# Mutations in a minibinder against phosphopantetheine adenylyltransferase

Target, phosphopantetheine adenylyltransferase from Mollicutes: MKIAIYPGSFDPFHQGHLNVVRKASLLFDRLYIVVSRNINKTTSFKLDSRVRLITEVTKDIKNVEVIRNDDKLTTDIAKLVDAKYIIRGLRNKNDFDYELAYYDGFKSLDPNIEVIYFISSSQTRALSSSTIKEIEFFKKD

Starting minibinder: NKLKRIKAIVKKIEKLLKDLLKVPPDATIEFLNLYTALHLSGKEFHKVALEGDEELKDFANNYVDKFDEEGDKIIDKFKKAAEEYFKKLQQ

The predicted pose of the binder on its target:
Amino acid sequence: MKIAIYPGSFDPFHQGHLNVVRKASLLFDRLYIVVSRNINKTTSFKLDSRVRLITEVTKDIKNVEVIRNDDKLTTDIAKLVDAKYIIRGLRNKNDFDYELAYYDGFKSLDPNIEVIYFISSSQTRALSSSTIKEIEFFKKD
Amino acid sequence: NKLKRIKAIVKKIEKLLKDLLKVPPDATIEFLNLYTALHLSGKEFHKVALEGDEELKDFANNYVDKFDEEGDKIIDKFKKAAEEYFKKLQQ
């Protein structure tokens, strides 16, 4: 049984997050969206309100559940639900540096956990010139 | 200048609240996109208000509690409408 968690503050939860949830839900038998307190404590929405929104917009996805996390490490939540996988999203280059640090942290706490990254679509992320040239070259066929 | 910025953000929030009440019950993505915009507008309001004096900061902190309350009411209305809509489709 393949169980994954998708942790985050989700402050706010948005369509990019929902897209990751939909993609991950196709790969795992169960997916838990773990909604955590924002470490900065400057959130405009309370944890309960964020959980309610995410529950409503994901209710039609059969194998998805939402977990409120007040005070536990992500790896502790993974153990509680018997998840071997952590799902993360990547939006841009700045995310990548942060995600490498988080990956190292997760592995240091649980070497057997796997971290799976989805590259999220961004309407503002520019394609490289070489990628554009490659696409244009093959589309002429 | 700060007062103009706050008034503009409040007008945006009021429009978003009205638009959220009009979202069809089967339009989950439209609901999420508008709710995300509402959430971000509330964060912008709070950030701008924290640059003000103590009275404005105190107002902003109280506004966050009321903002969450209005957001929850909108989620409840959408949930109820969606449940009724999908129940009818199954009949």
């Amino acid at each position: 049984m393949k169980i994954a968690i998708y942790p985050g503050s989700f402050d706010p939860f948005h369509q990019g997050h929902l897209n990751v949830v939909r993609k991950a839900s196709l790969l795992f038998d169960r997916l838990y969206i773990v909604v955590s307190r924002n470490i900065n404590k400057t959130t405009s929405f309370k944890l309960d309100s964020r959980v309610r929104l995410i529950t409503e917009v994901t209710k039609d996805i059969k194998n998805v559940e939402v977990i409120r996390n007040d005070d536990k490490l992500t790896t502790d939540i993974a153990k509680l639900v018997d998840a071997k996988y952590i799902i993360r999203g990547l939006r841009n280059k700045n995310d990548f540096d942060y995600e490498l640090a988080y990956y190292d942290g997760f592995k240091s706490l649980d070497p057997n956990i796997e971290v799976i990254y989805f590259i999220s679509s961004s309407q503002t992320r520019a394609l490289s010139s070489s990628t554009i040239k490659e696409i244009e070259f093959f589309k002429k066929d | 200048n700060k007062l103009k910025r706050i008034k503009a953000i409040v007008k945006k929030i009021e429009k978003l609240l009205k638009d959220l009440l009009k979202v069809p019950p089967d339009a989950t993505i439209e609901f999420l996109n508008l709710y995300t915009a509402l959430h971000l507008s509330g964060k912008e309001f709070h950030k701008v208000a924290l640059e003000g004096d103590e009275e404005l900061k105190d107002f902003a902190n109280n506004y966050v509690d009321k903002f969450d309350e209005e957001g929850d009411k909108i989620i409840d209305k959408f949930k109820k409408a969606a449940e009724e809509y999908f129940k009818k489709l199954q009949q």

The site combined target loops, containing D11 to H14 and S44 to K46, with helical residues including Q15, L18, S49, R52, L53, E56 and V57. Binder helix 2 ran from target V57 to the loop around P12, while helix 3 ran from target F45 past R52 to E56. All structures and binding outcomes described here were computed, not measured.

## Candidate 1: L40N and H46R

In binder helix 2, L40 rested against target P12, while H46 had no consistent partner. When introduced together, L40N and H46R impaired predicted binding. The variant could not be placed reliably on the target. Polar asparagine may have been a poor match for the proline ring, although its effect could not be separated from that of the arginine.

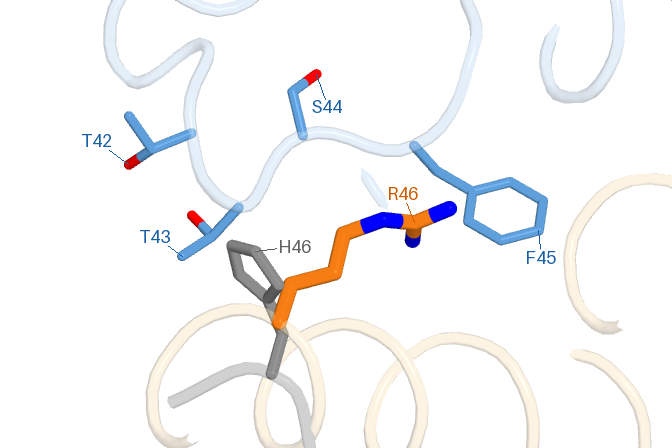
H46R near target T42 to F45, with the old side chain in gray, the new one in orange and target residues in blue. Throughout, dashed lines are the polar contacts of just the one model drawn; a bond that most other predictions lack is treated as absent in the text.

## Candidate 2: L40T and D72L

L40T changed the same partner of target P12, and D72L replaced a helix 3 aspartate that hydrogen-bonded to target S49 and formed a salt bridge with R52. There was reason to expect much weaker binding than with the starting design. The new contacts were uncertain. Reduced nonpolar cover for the proline, a poor fit of leucine at position 72, or both could have contributed.

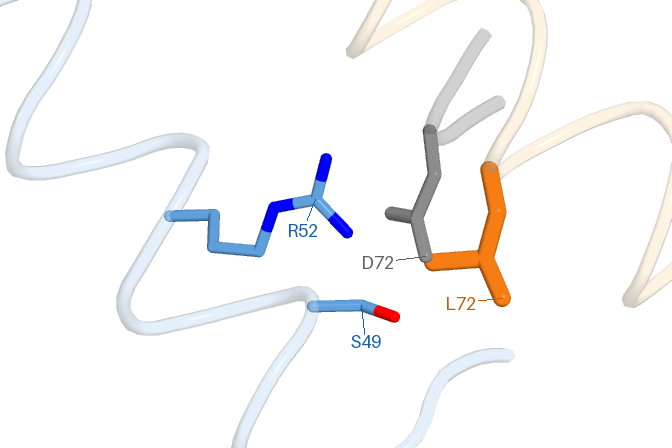
D72L beside target S49 and R52.

## Candidate 3: I29Q and H39V

In helix 2, I29 only grazed target Q15 and L18, whereas H39 hydrogen-bonded to target D11 and S44 and nestled among P12, F45 and R50. For predicted binding, I29Q with H39V was harmful. No dependable arrangement emerged, but valine lacks the reach and hydrogen-bonding groups of histidine, which may explain part of the loss.

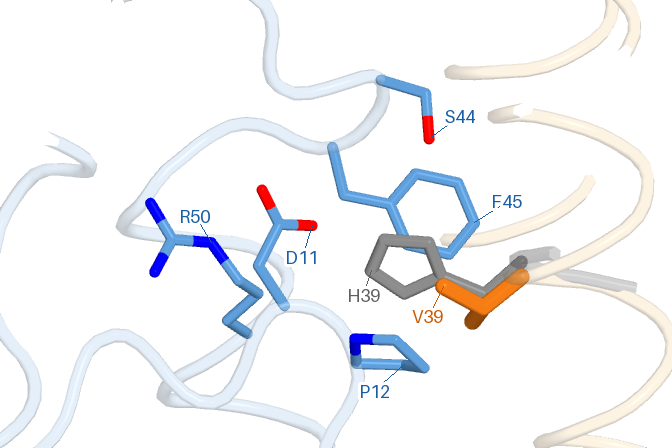
H39V, overlaid on the earlier design's pose, with target D11, P12, S44, F45 and R50.

## Candidate 4: I29Q and Y35I

Here the peripheral I29Q accompanied Y35I, which removed a helix 2 ring lying against target F45 and L53. This binder was predicted to underperform the starting design by a wide margin. Its position on the target was unresolved. The shorter isoleucine plausibly failed to span both hydrophobic partners, though neither mutation was tested alone.

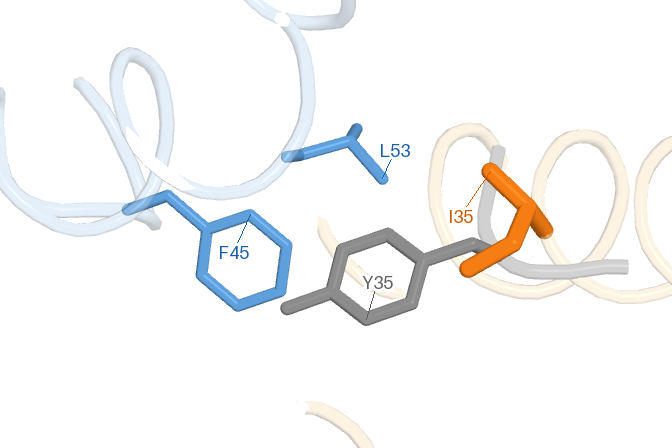
Y35I, overlaid on the earlier design's pose, with target F45 and L53.

## Candidate 5: A82S

Binder A82, in helix 3, made only glancing contact with target E56 and K59. In the model, A82S strongly favored binding. The added hydroxyl formed a hydrogen bond to target K59, probably engaging the lysine at little cost in bulk. This variant became the best design so far, and A82S was carried forward.

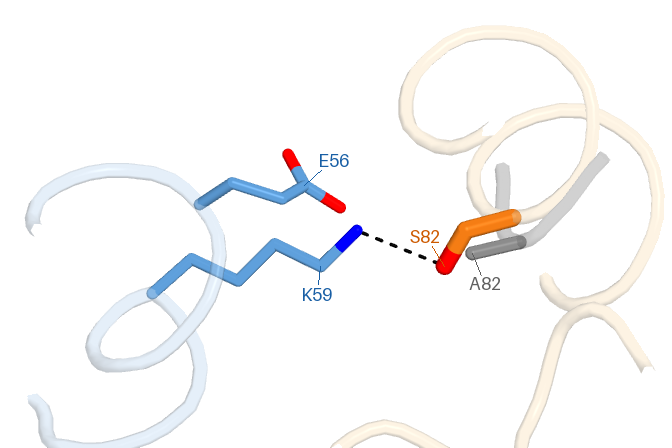
A82S beside target E56 and K59.

## Candidate 6: T28F and L32Q

In helix 2, T28 touched target V57, and L32 sat among target F13, H14, L18 and V57. The model suggested that T28F with L32Q left affinity far lower than before. It offered no trustworthy geometry. A polar amide in the largely nonpolar surroundings of position 32 was one likely liability, and the bulky ring at position 28 may have been another.

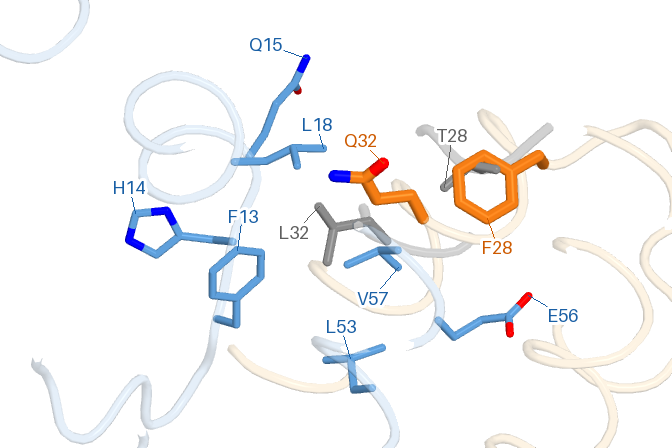
T28F and L32Q, overlaid on the earlier design's pose, with target residues including F13, H14, L18 and V57.

## Candidate 7: F67Y and D76Q

In helix 3, F67 brushed target F45, and D76 formed a salt bridge with target R52. When introduced into this binder, F67Y and D76Q severely impaired computed binding. The resulting contacts could not be established. Neutral glutamine cannot preserve an ion pair, a reasonable explanation, but the added tyrosine hydroxyl may also have mattered.

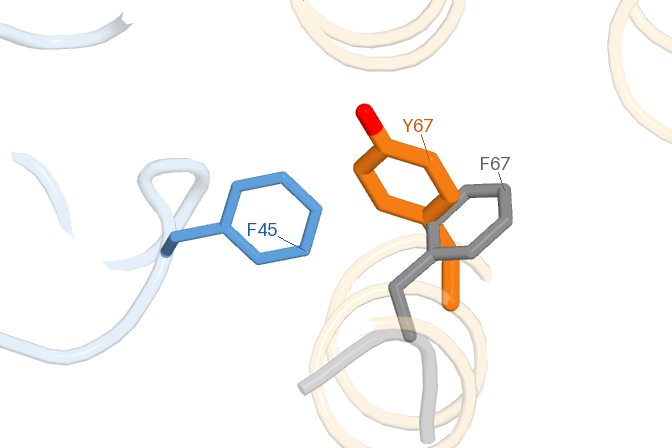
F67Y beside target F45.

## Candidate 8: L40V

L40V shortened the helix 2 side chain that leaned on target P12. There was reason to expect weaker binding than with the best design so far. Valine still touched the proline, so contact alone was apparently insufficient. Leucine may have covered the ring better, and it is generally more favorable in a helix than the β-branched valine.

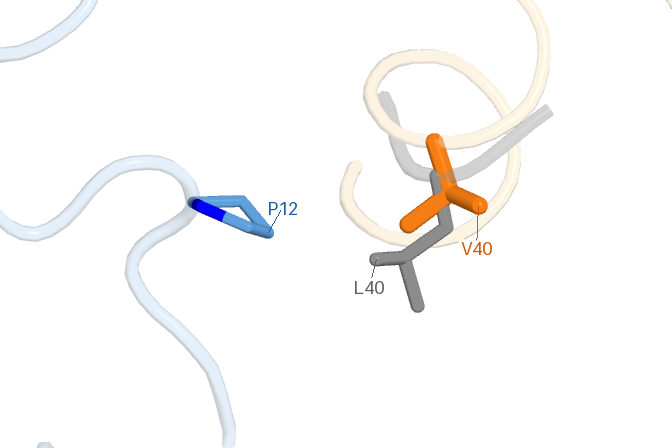
L40V beside target P12.

## Candidate 9: D68F

D68F put an aromatic ring in place of a helix 3 aspartate that lay against target K46. For modelled binding, the mutation was harmful. The phenylalanine contacted target S44 and F45 instead. The new packing presumably did not compensate for removing a negative charge near the lysine.

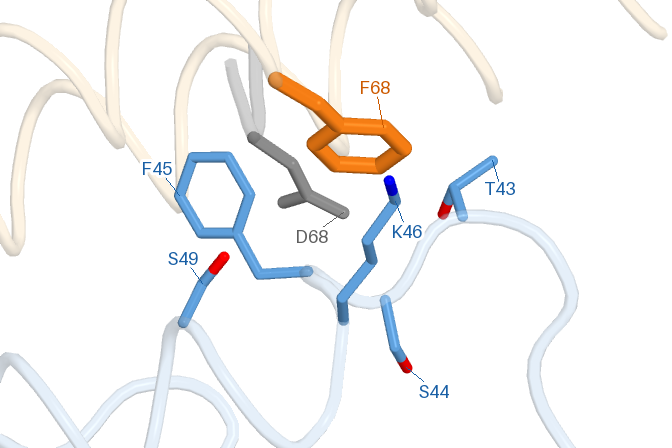
D68F with target T43 to K46 and S49.

## Candidate 10: N61F

Binder N61, in helix 3, had no persistent contact with the target. The binder with N61F was predicted to underperform the best design so far. Phenylalanine found no lasting partner either, so the contacts did not explain the result.

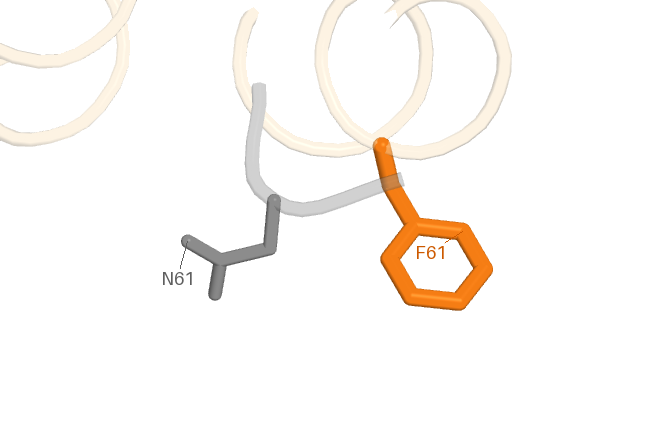
N61F, with the old binder overlaid on the new pose and no target residue near enough to draw.

## Candidate 11: T28I

T28I exchanged the helix 2 threonine beside target V57 for a nonpolar, similarly branched residue. The mutation had an essentially neutral influence on predicted binding. Isoleucine kept the same partner, suggesting that the hydroxyl was dispensable and that extra hydrophobicity added little. Threonine was retained.

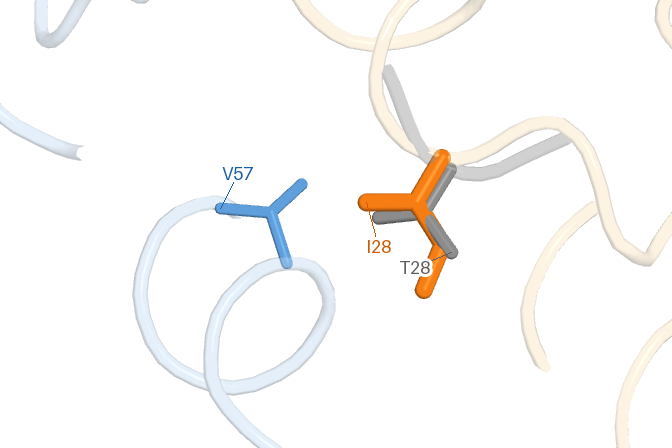
T28I beside target V57.

## Candidate 12: H39W and H46N

In the best design so far, binder H39 hydrogen-bonded to target D11 and touched P12, F45 and R50, while binder H46 met target T43. The model suggested that H39W with H46N left affinity lower than before. Tryptophan preserved the contacts at position 39, and binder L32 gained one with target L53, but the asparagine had no stable partner. Either the lost contact at position 46 or strain from the larger ring could have been responsible.

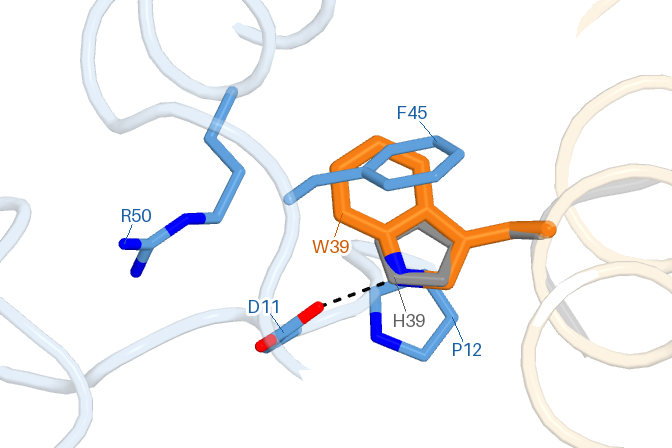
H39W among target D11, P12, F45 and R50.

## Candidate 13: F31V and F67A

Binder F31, in helix 2, pressed against target L53, and F67 lightly touched target F45. Introducing F31V and F67A greatly impaired predicted binding. No well-defined complex was obtained. Removing both rings probably reduced hydrophobic packing, at the interface or within the binder, but the share of each was unknown.

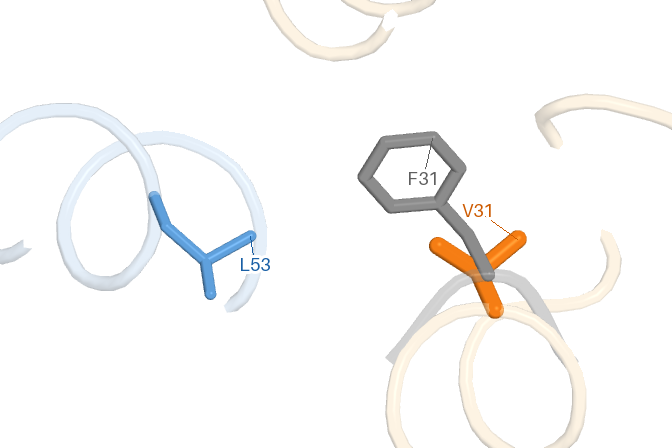
F31V beside target L53.

## Candidate 14: N61D and S82F

N61D added a charge at a binder position with no regular target contact, and S82F replaced the serine bonded to target K59. There was reason to expect much weaker binding. The bound arrangement was uncertain. Phenylalanine cannot make the serine's hydrogen bond, so the loss was consistent with the A82S result, although crowding or N61D may have contributed.

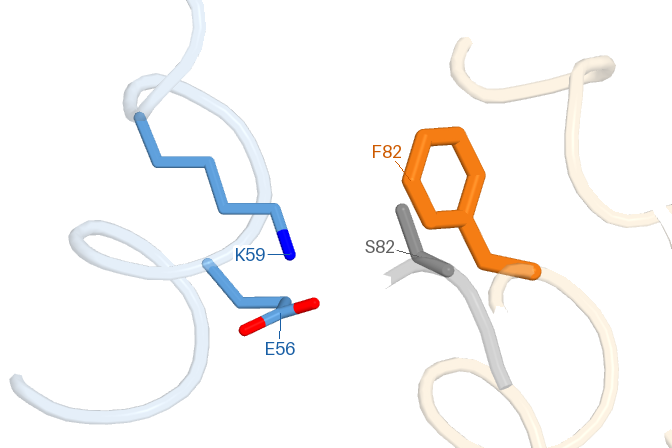
S82F beside target E56 and K59.

## Candidate 15: D72V and F86K

In helix 3, D72 held its hydrogen bond to target S49 and salt bridge with R52, while F86 made no sustained target contact. For predicted binding, D72V with F86K was highly beneficial. Valine settled against target S49 and R52, and binder D68 gained a hydrogen bond to S49. The new lysine formed a salt bridge with target D60, despite lying near the like charge of target K59.

The gain may have come from the new ion pair, the valine packing, or both. Evidently the aspartate at position 72 was dispensable in this setting. Both mutations joined A82S in the best design so far.

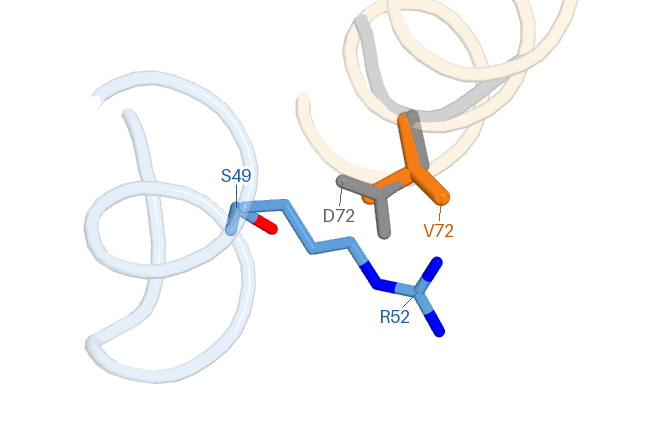
D72V beside target S49 and R52.

## Candidate 16: L38F and H39K

In helix 2, L38 lay against target F45. Its neighbor H39 hydrogen-bonded to target D11, made a backbone hydrogen bond with S44, and fitted against P12, F45 and R50. The binder with L38F and H39K was predicted to fall far short of the best design so far. Its placement was too uncertain to assign contacts. Although lysine complements aspartate in charge, its flexible chain may not have reproduced the fit of a ring, and phenylalanine may have crowded target F45.

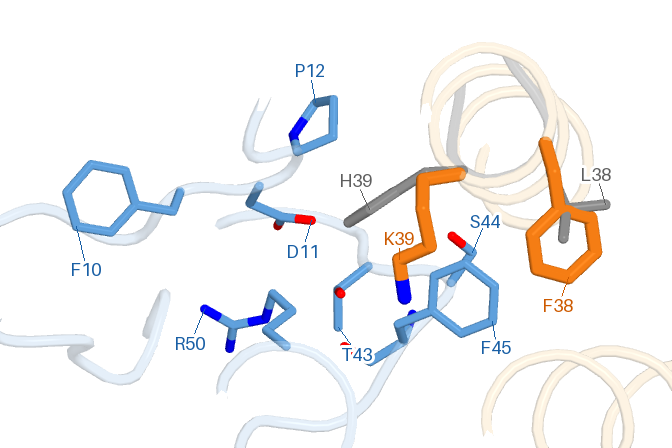
L38F and H39K, overlaid on the earlier design's pose, with target residues including D11, P12, S44, F45 and R50.

## The design with D72V, A82S and F86K

The best design overall carried D72V, A82S and F86K, and was predicted to bind far better than the start through a well-defined interface.

Its sequence: NKLKRIKAIVKKIEKLLKDLLKVPPDATIEFLNLYTALHLSGKEFHKVALEGDEELKDFANNYVDKFDEEGVKIIDKFKKASEEYKKKLQQ

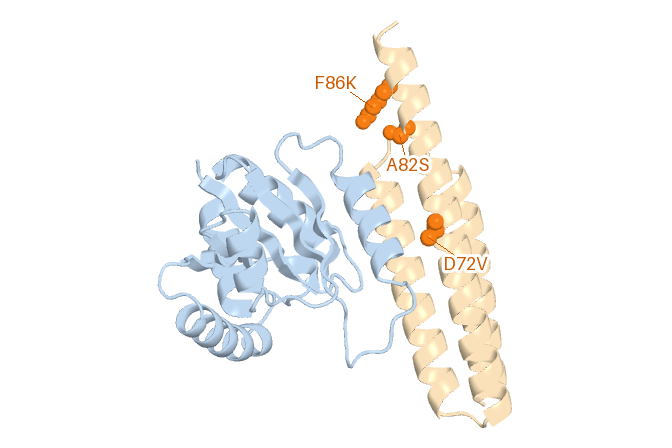
The whole complex, with the target in pale blue, the binder in pale orange, and the D72V, A82S and F86K side chains as orange spheres.

## What the target wants from a binder

The predictions favored a hydrophobic face on helix 2, with aromatic F31 and Y35 toward target L53 and F45, L32 among target F13, L18 and V57, and L40 over target P12. They also favored histidine at position 39, combining ring packing with a hydrogen bond to target D11. Of these preferences, only leucine over valine at position 40 was isolated by a single mutation. Binder position 28 accepted threonine or isoleucine.

On helix 3, the predictions favored polar partners for the target's charges: aspartate at 68 near target K46, serine at 82 for target K59 and, less certainly, aspartate at 76 for target R52. Valine at 72 and lysine at 86, the latter reaching target D60, were favored as a pair.

The changes to avoid, by the same predictions, were shrinking the hydrophobic anchors or making them polar, replacing binder H39, and placing phenylalanine at binder positions 61, 68 or, probably, 82.